# Exploring a nanobody interface with a DUF2513 protein

A tryptophan sits in a loop of the DUF2513 domain-containing protein from Aquitalea magnusonii, just after a glycine and a run rich in acidic residues. The starting nanobody covered this loop and neighboring helices.

Target sequence: MKRDWDLIRAILVVAEESEGPLSTADVEGWPADAVNYHIELIVEAGLATGGCTTYLNNGGRTCRIESLTWQGHELLDGIRSKTAWNAIQRVAKEKGLALTFEVVKLAAAEVVKSLFR

Starting nanobody: QVKLQESGGGLVQPGESLTLSCAVSVRYLSLFDVGWYRQAPGKQREMVASIDDDGGADYLDSVKGRFTVSRDNTKNTVKLQMNSLKPEDTAIYYCNAGPSGSPYGESYWGQGTQVTVSS

The predicted pose of the binder on its target:
Amino acid sequence: MKRDWDLIRAILVVAEESEGPLSTADVEGWPADAVNYHIELIVEAGLATGGCTTYLNNGGRTCRIESLTWQGHELLDGIRSKTAWNAIQRVAKEKGLALTFEVVKLAAAEVVKSLFR
Amino acid sequence: QVKLQESGGGLVQPGESLTLSCAVSVRYLSLFDVGWYRQAPGKQREMVASIDDDGGADYLDSVKGRFTVSRDNTKNTVKLQMNSLKPEDTAIYYCNAGPSGSPYGESYWGQGTQVTVSS
């Protein structure tokens, strides 16, 4: 399964919006497998606290996010706006760069600079 | 189980207004872009208006200035205000919800609501 930055952004948005832990079932609009995979990536990257539990009945699993970390909040502040997010993706594509955590940060800084010129 | 239900359709005279509403049965509407589509008899379904998760809106050229889409994420509703209605606006209007651009995102449709503008 490939990393989907639009799903990562969506999970972070609703994780901040939620008044408690966010579970896989709360992230509607995507298959559970996709949500589980991306919650794991978000936790591994240090953007949120949480984890996954495997159920015995069907080999299925569910994941949860307890809260965003400081770094998770800083990233989300740069990508929350859909206009900013679209501009970031455009800048990365224009430079021939794959979206990585570092590329997203650098592209976000470039977008901010263009707004202050 | 995402479910969408349209309401607010009806029969009106040319120049009158209607407000369509789409109730989206989800926990966080902020996950979704929402669009309004219409289909007249014998024609293909066409996009009329869309609104992204942070409120950015886009419109079919023939309805710009007459139609306004809005969303309320706390009430899980999206509305289409239709002003200055014309007979050519007669159609079944559908709402659609889904995350745009995501390769794993799923799209959902309502059952539609009839709008009829008398000639």

The structures and binding outcomes here came from a predictive model, and none was measured. Numbering is sequential along each chain and follows no antibody scheme. Each step made replacements in the parent, the best nanobody so far, and was compared with it.

## Step 1: R27N

In CDR1, R27 formed a salt bridge with target D26 and a backbone hydrogen bond with target E28. The replacement ranked about level with the parent. N27 kept the backbone bond without the bridge, suggesting that the charge pair was dispensable here.

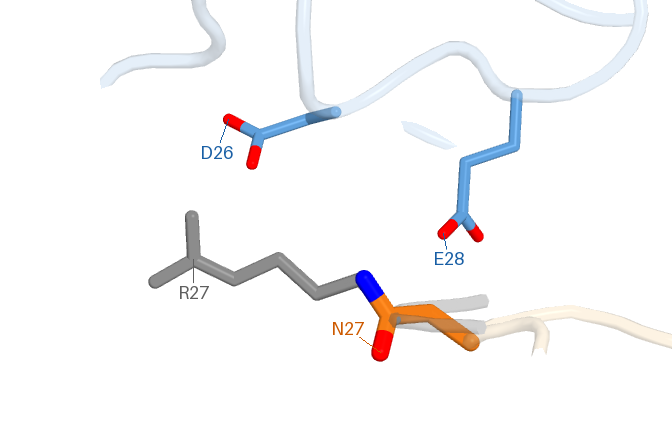
R27N beside D26 and E28, with the old side chain gray, the new one orange and target residues blue. Here and below, any dashes link polar atoms that lie close in one sampled model; some don't hold up in repeat predictions, and the text doesn't count them.

## Step 2: G105P

G105 in CDR3 only grazed target G29 and W30. Predicted affinity hardly changed. Proline made no lasting contact, and the gains and losses elsewhere in the interface may have canceled out.

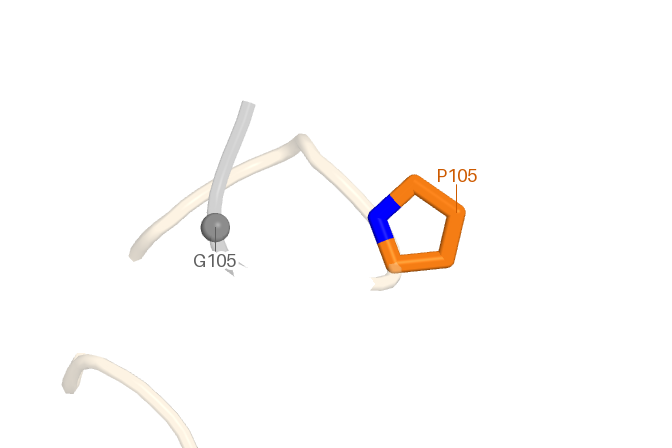
G105P, with the old binder overlaid on the new pose and no target residue close enough to draw.

## Step 3: L31R + D33Q

In CDR1, L31 lay against target A10, V14, V27, E28 and W30, while D33 paired with target K82. The variant ranked far worse. R31 reached target V13 and V14 but sat near the like-charged R9, and Q33 lost the salt bridge. Repulsion on a largely nonpolar patch is a plausible cause, though neither replacement was tested alone.

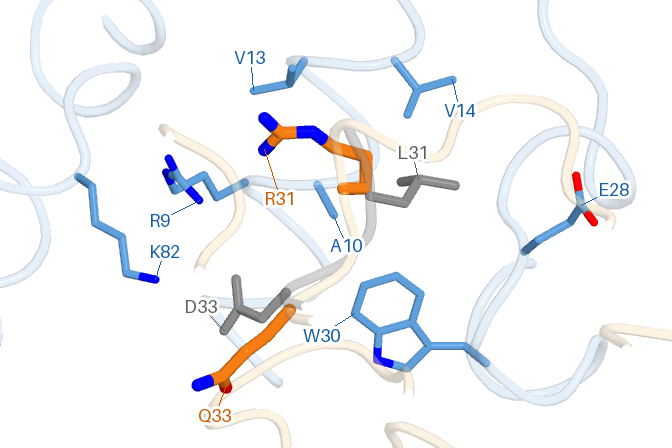
L31R + D33Q with target R9, A10, V13, V14 and K82.

## Step 4: D52Y + E106Y

D52 in CDR2 touched target K82, and E106 in CDR3 shared a backbone-to-backbone hydrogen bond with target G29. In silico, the pair performed much like the parent. Y52 found no steady partner, while Y106 rested on G29, perhaps making up for the lost bond.

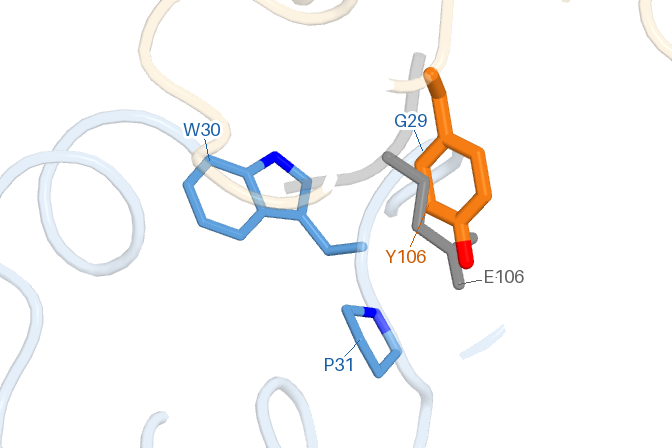
E106Y near target G29, W30 and P31.

## Step 5: Y28G + E106D

Y28 in CDR1 covered target V14, E17, S18, L22 and D26 and hydrogen-bonded to S18; E106 held the backbone of target G29. Predicted affinity was far lower. The variant could not be placed reliably, so its contacts are unknown. Removing the ring probably cost packing and loosened CDR1, although E106D may have contributed.

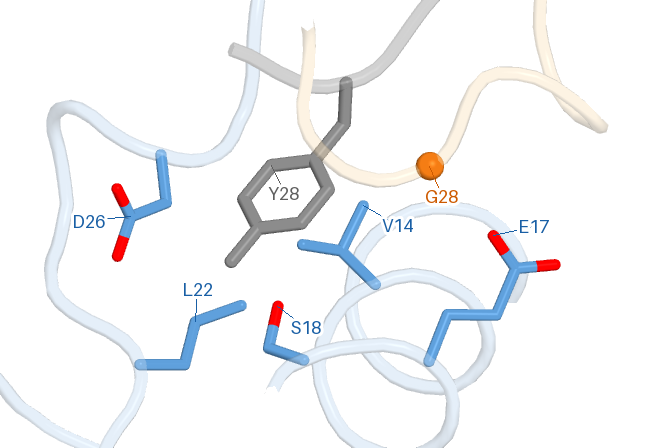
Y28G with target V14, E17, S18, L22 and D26.

## Step 6: V26L + Y104R

V26 in CDR1 touched target E28. Y104 in CDR3 nestled among target M1, D4, A34 and H38, bonding to the K2 backbone. This combination underperformed badly in silico. L26 still touched E28, but R104 kept only D4, now through a salt bridge. That may have been a poor trade for broad packing, but V26L could share the blame.

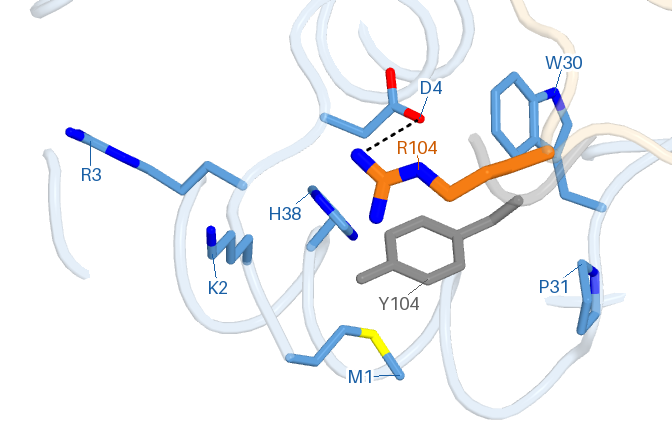
Y104R with target M1, K2, D4 and H38.

## Step 7: D33E

Binder D33 formed a salt bridge with target K82. Lengthening it left the ranking essentially unchanged. E33 had no stable contact, so the bridge seems to have mattered little, which makes L31R the likelier culprit in step 3.

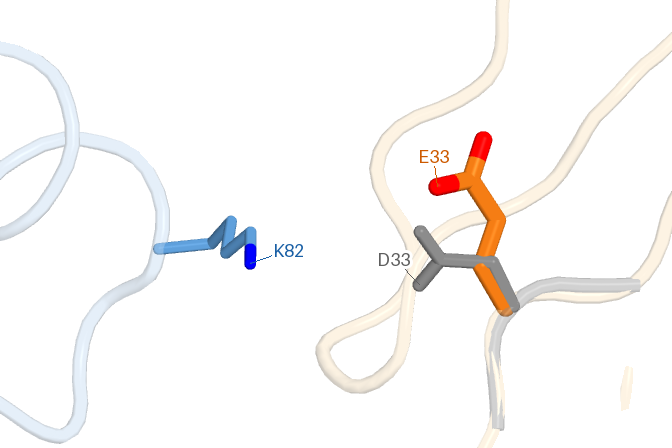
D33E and target K82.

## Step 8: P103E

P103 in CDR3 leaned on target D4. The variant roughly tied with the parent. E103 made a backbone hydrogen bond to D4, apparently an even exchange for proline's packing.

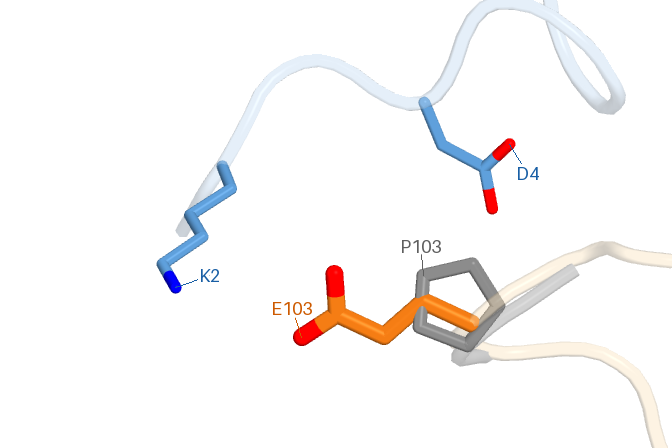
P103E beside target K2 and D4.

## Step 9: Y28H

Binder Y28 spanned target V14, E17, S18, L22 and D26. With histidine the design ranked better, and it became the parent. H28 kept V14 and hydrogen-bonded to E17, while binder S30 lost its own bond to that glutamate. A compact ring donating to a carboxylate may suit this spot better than wider coverage.

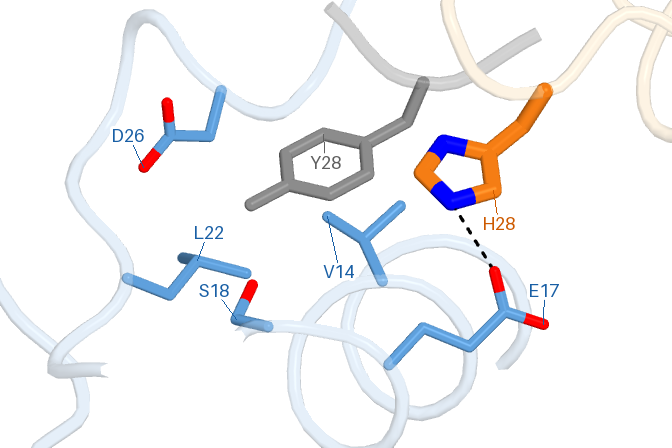
Y28H among target V14, E17, S18, L22 and D26.

## Step 10: V26Y + H28Y

Binder V26 rested on target E28, and H28 engaged target V14 and E17. The result ranked far below the parent. Y28 touched both partners without the E17 bond. Y26 bonded to the target backbone at D26 and E28, while binder R27 lost its salt bridge and backbone bond there. Undoing step 9 probably explains part of the drop, and disturbing R27 may have added to it.

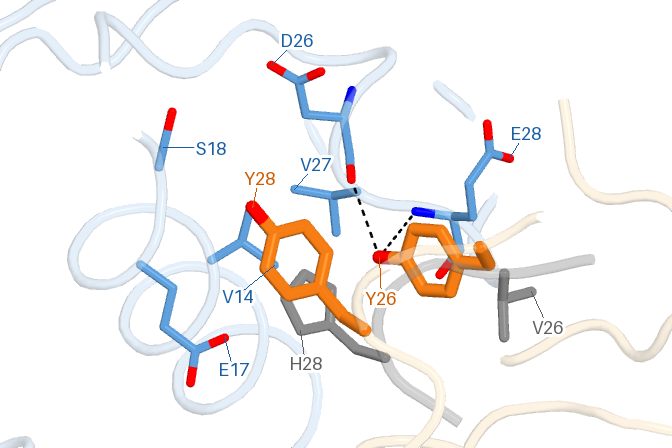
V26Y + H28Y with target V14, E17, D26 and E28.

## Step 11: S30H + Y108F

S30 in CDR1 now had no steady partner, and Y108 in CDR3 lay on target G29. The pair outperformed the parent in silico and was carried forward. Binder H30 hydrogen-bonded to target E17, and F108 stayed on G29. Elsewhere, R27 gained a salt bridge to target E28, and Y104 a backbone bond to target D4. Another partner for E17 is an appealing explanation, but the two replacements were never separated.

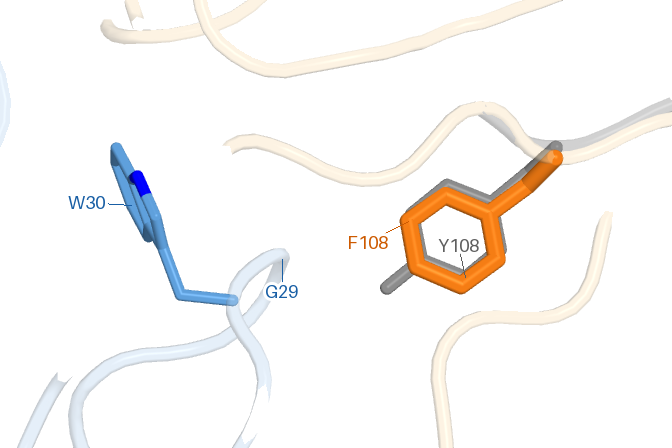
Y108F beside target G29 and W30.

## Step 12: V26Y + D54S

Binder V26 contacted target E28, while D54 in CDR2 only brushed target K82. Predicted affinity fell sharply. S54 settled against K82, and Y26 again bonded to the target backbone as R27 lost its D26 bridge and E28 backbone bond. The resemblance to step 10 suggests that tyrosine competed with its neighbor for the loop.

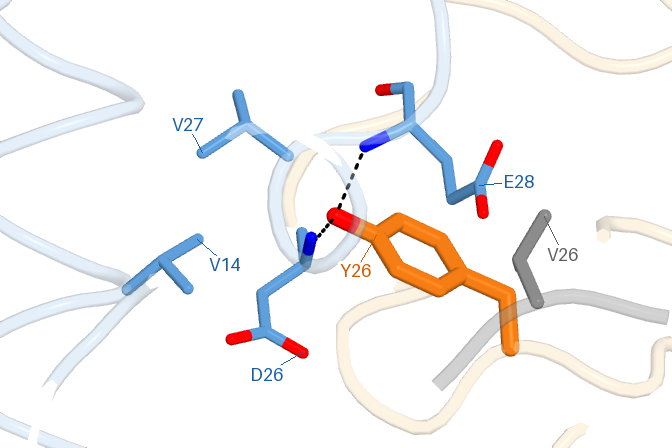
V26Y with target V14, D26, V27 and E28.

## Step 13: P103E

In the current parent, P103 still touched target D4. Glutamate again made no appreciable difference to the ranking. It formed the same backbone bond as in step 8, suggesting that the proline ring was not essential.

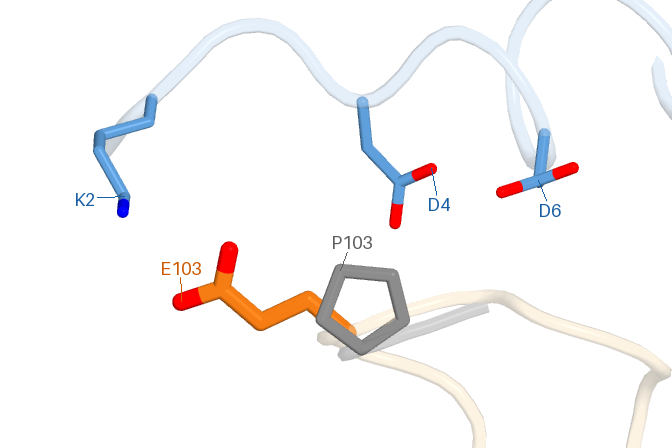
P103E near target K2, D4 and D6.

## Step 14: Y104M

Binder Y104 contacted target M1, D4, A34 and H38, with hydrogen bonds to K2 and D4. Predicted affinity stayed about the same. M104 fitted against M1, K2, D4 and H38 and kept the backbone bond to D4. Filling this space, as arginine had not, may matter more than aromaticity.

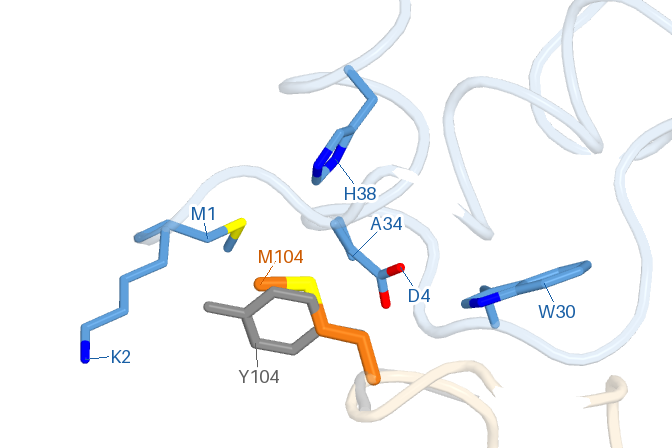
Y104M among target M1, K2, D4, A34 and H38.

## Step 15: V26I

Binder V26 sat against target E28. Isoleucine ranked worse. Despite its extra carbon, I26 made only glancing contact with E28, which hints that the larger side chain could not seat itself as well.

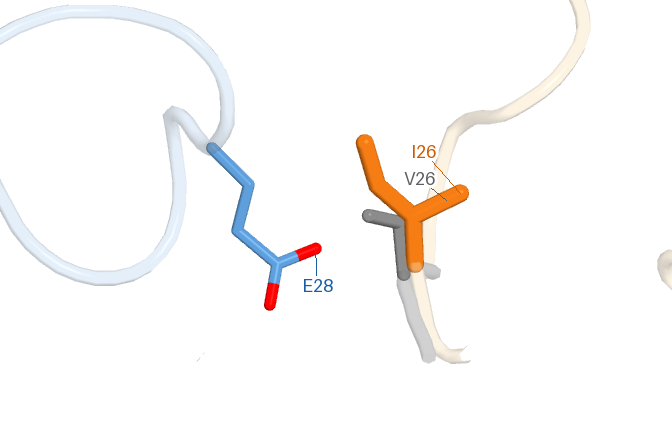
V26I beside target E28.

## Step 16: L31M + G101Y

Binder L31 now touched only target A10, and G101 in CDR3 skimmed target D6. The variant performed on a par with the parent in silico. M31 added target V13 and Y101 leaned on D6, but binder S100 lost a hydrogen bond to target K82, possibly offsetting those gains.

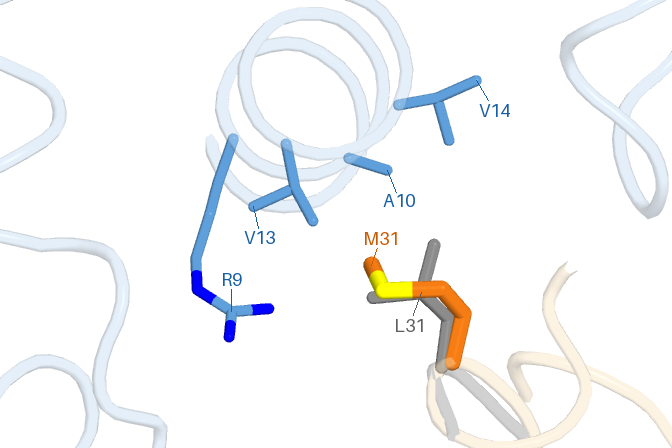
L31M facing target R9, A10, V13 and V14.

## Step 17: L31F + E106F

Binder L31 contacted target A10, while E106 bonded to target G29 and touched P31. The double replacement ranked far worse. Both rings added packing, F31 with target V13 and V14, and F106 with target G29 and W30. However, R27 lost its bridge to target E28, and Y104 its backbone bond to target D4. The bulk may have shifted the loops, but the contacts do not fully explain so large a drop.

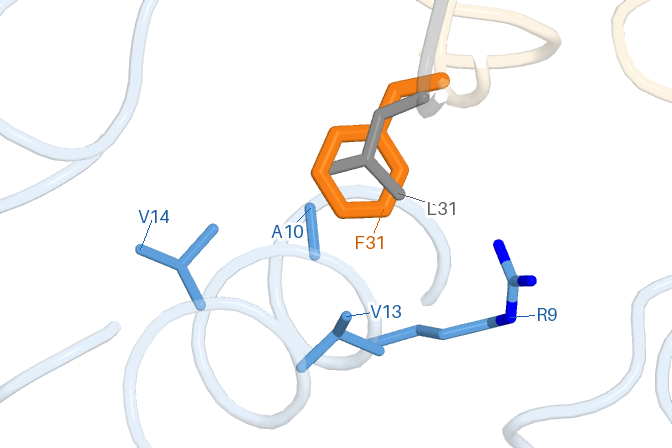
L31F facing target R9, A10, V13 and V14.

## The resulting design: Y28H + S30H + Y108F

The best design came from step 11. It ranked far better than the starting nanobody, and its interface was predicted with confidence.

Final nanobody: QVKLQESGGGLVQPGESLTLSCAVSVRHLHLFDVGWYRQAPGKQREMVASIDDDGGADYLDSVKGRFTVSRDNTKNTVKLQMNSLKPEDTAIYYCNAGPSGSPYGESFWGQGTQVTVSS

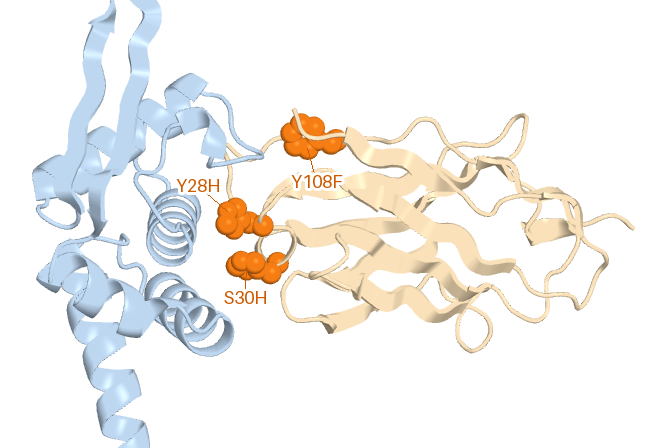
The final complex, with the target pale blue, the binder pale orange and side chains that differ from the start as orange spheres.

## What this target wants from a binder

In CDR1, the predictions favor compact hydrogen-bonding rings facing target E17: histidine at binder position 28 and, less certainly, at 30. They also favor valine at 26, a position 27 backbone that can bond to target E28, and a flexible nonpolar side chain, leucine or methionine, at 31 against target A10.

In CDR3, the predictions favor tyrosine or methionine at 104, between the target's N terminus and H38. Binder P99, S102, E106 and F108 lined target G29 to P31 in the final model, though P99 and S102 were never varied. Positions 33, 103 and 105 each tolerated a replacement without benefit.

The predictions argue against enlarging binder position 26. Glycine at 28, arginine at 31 or 104, and phenylalanines at both 31 and 106 also look best avoided, although that evidence came from paired replacements.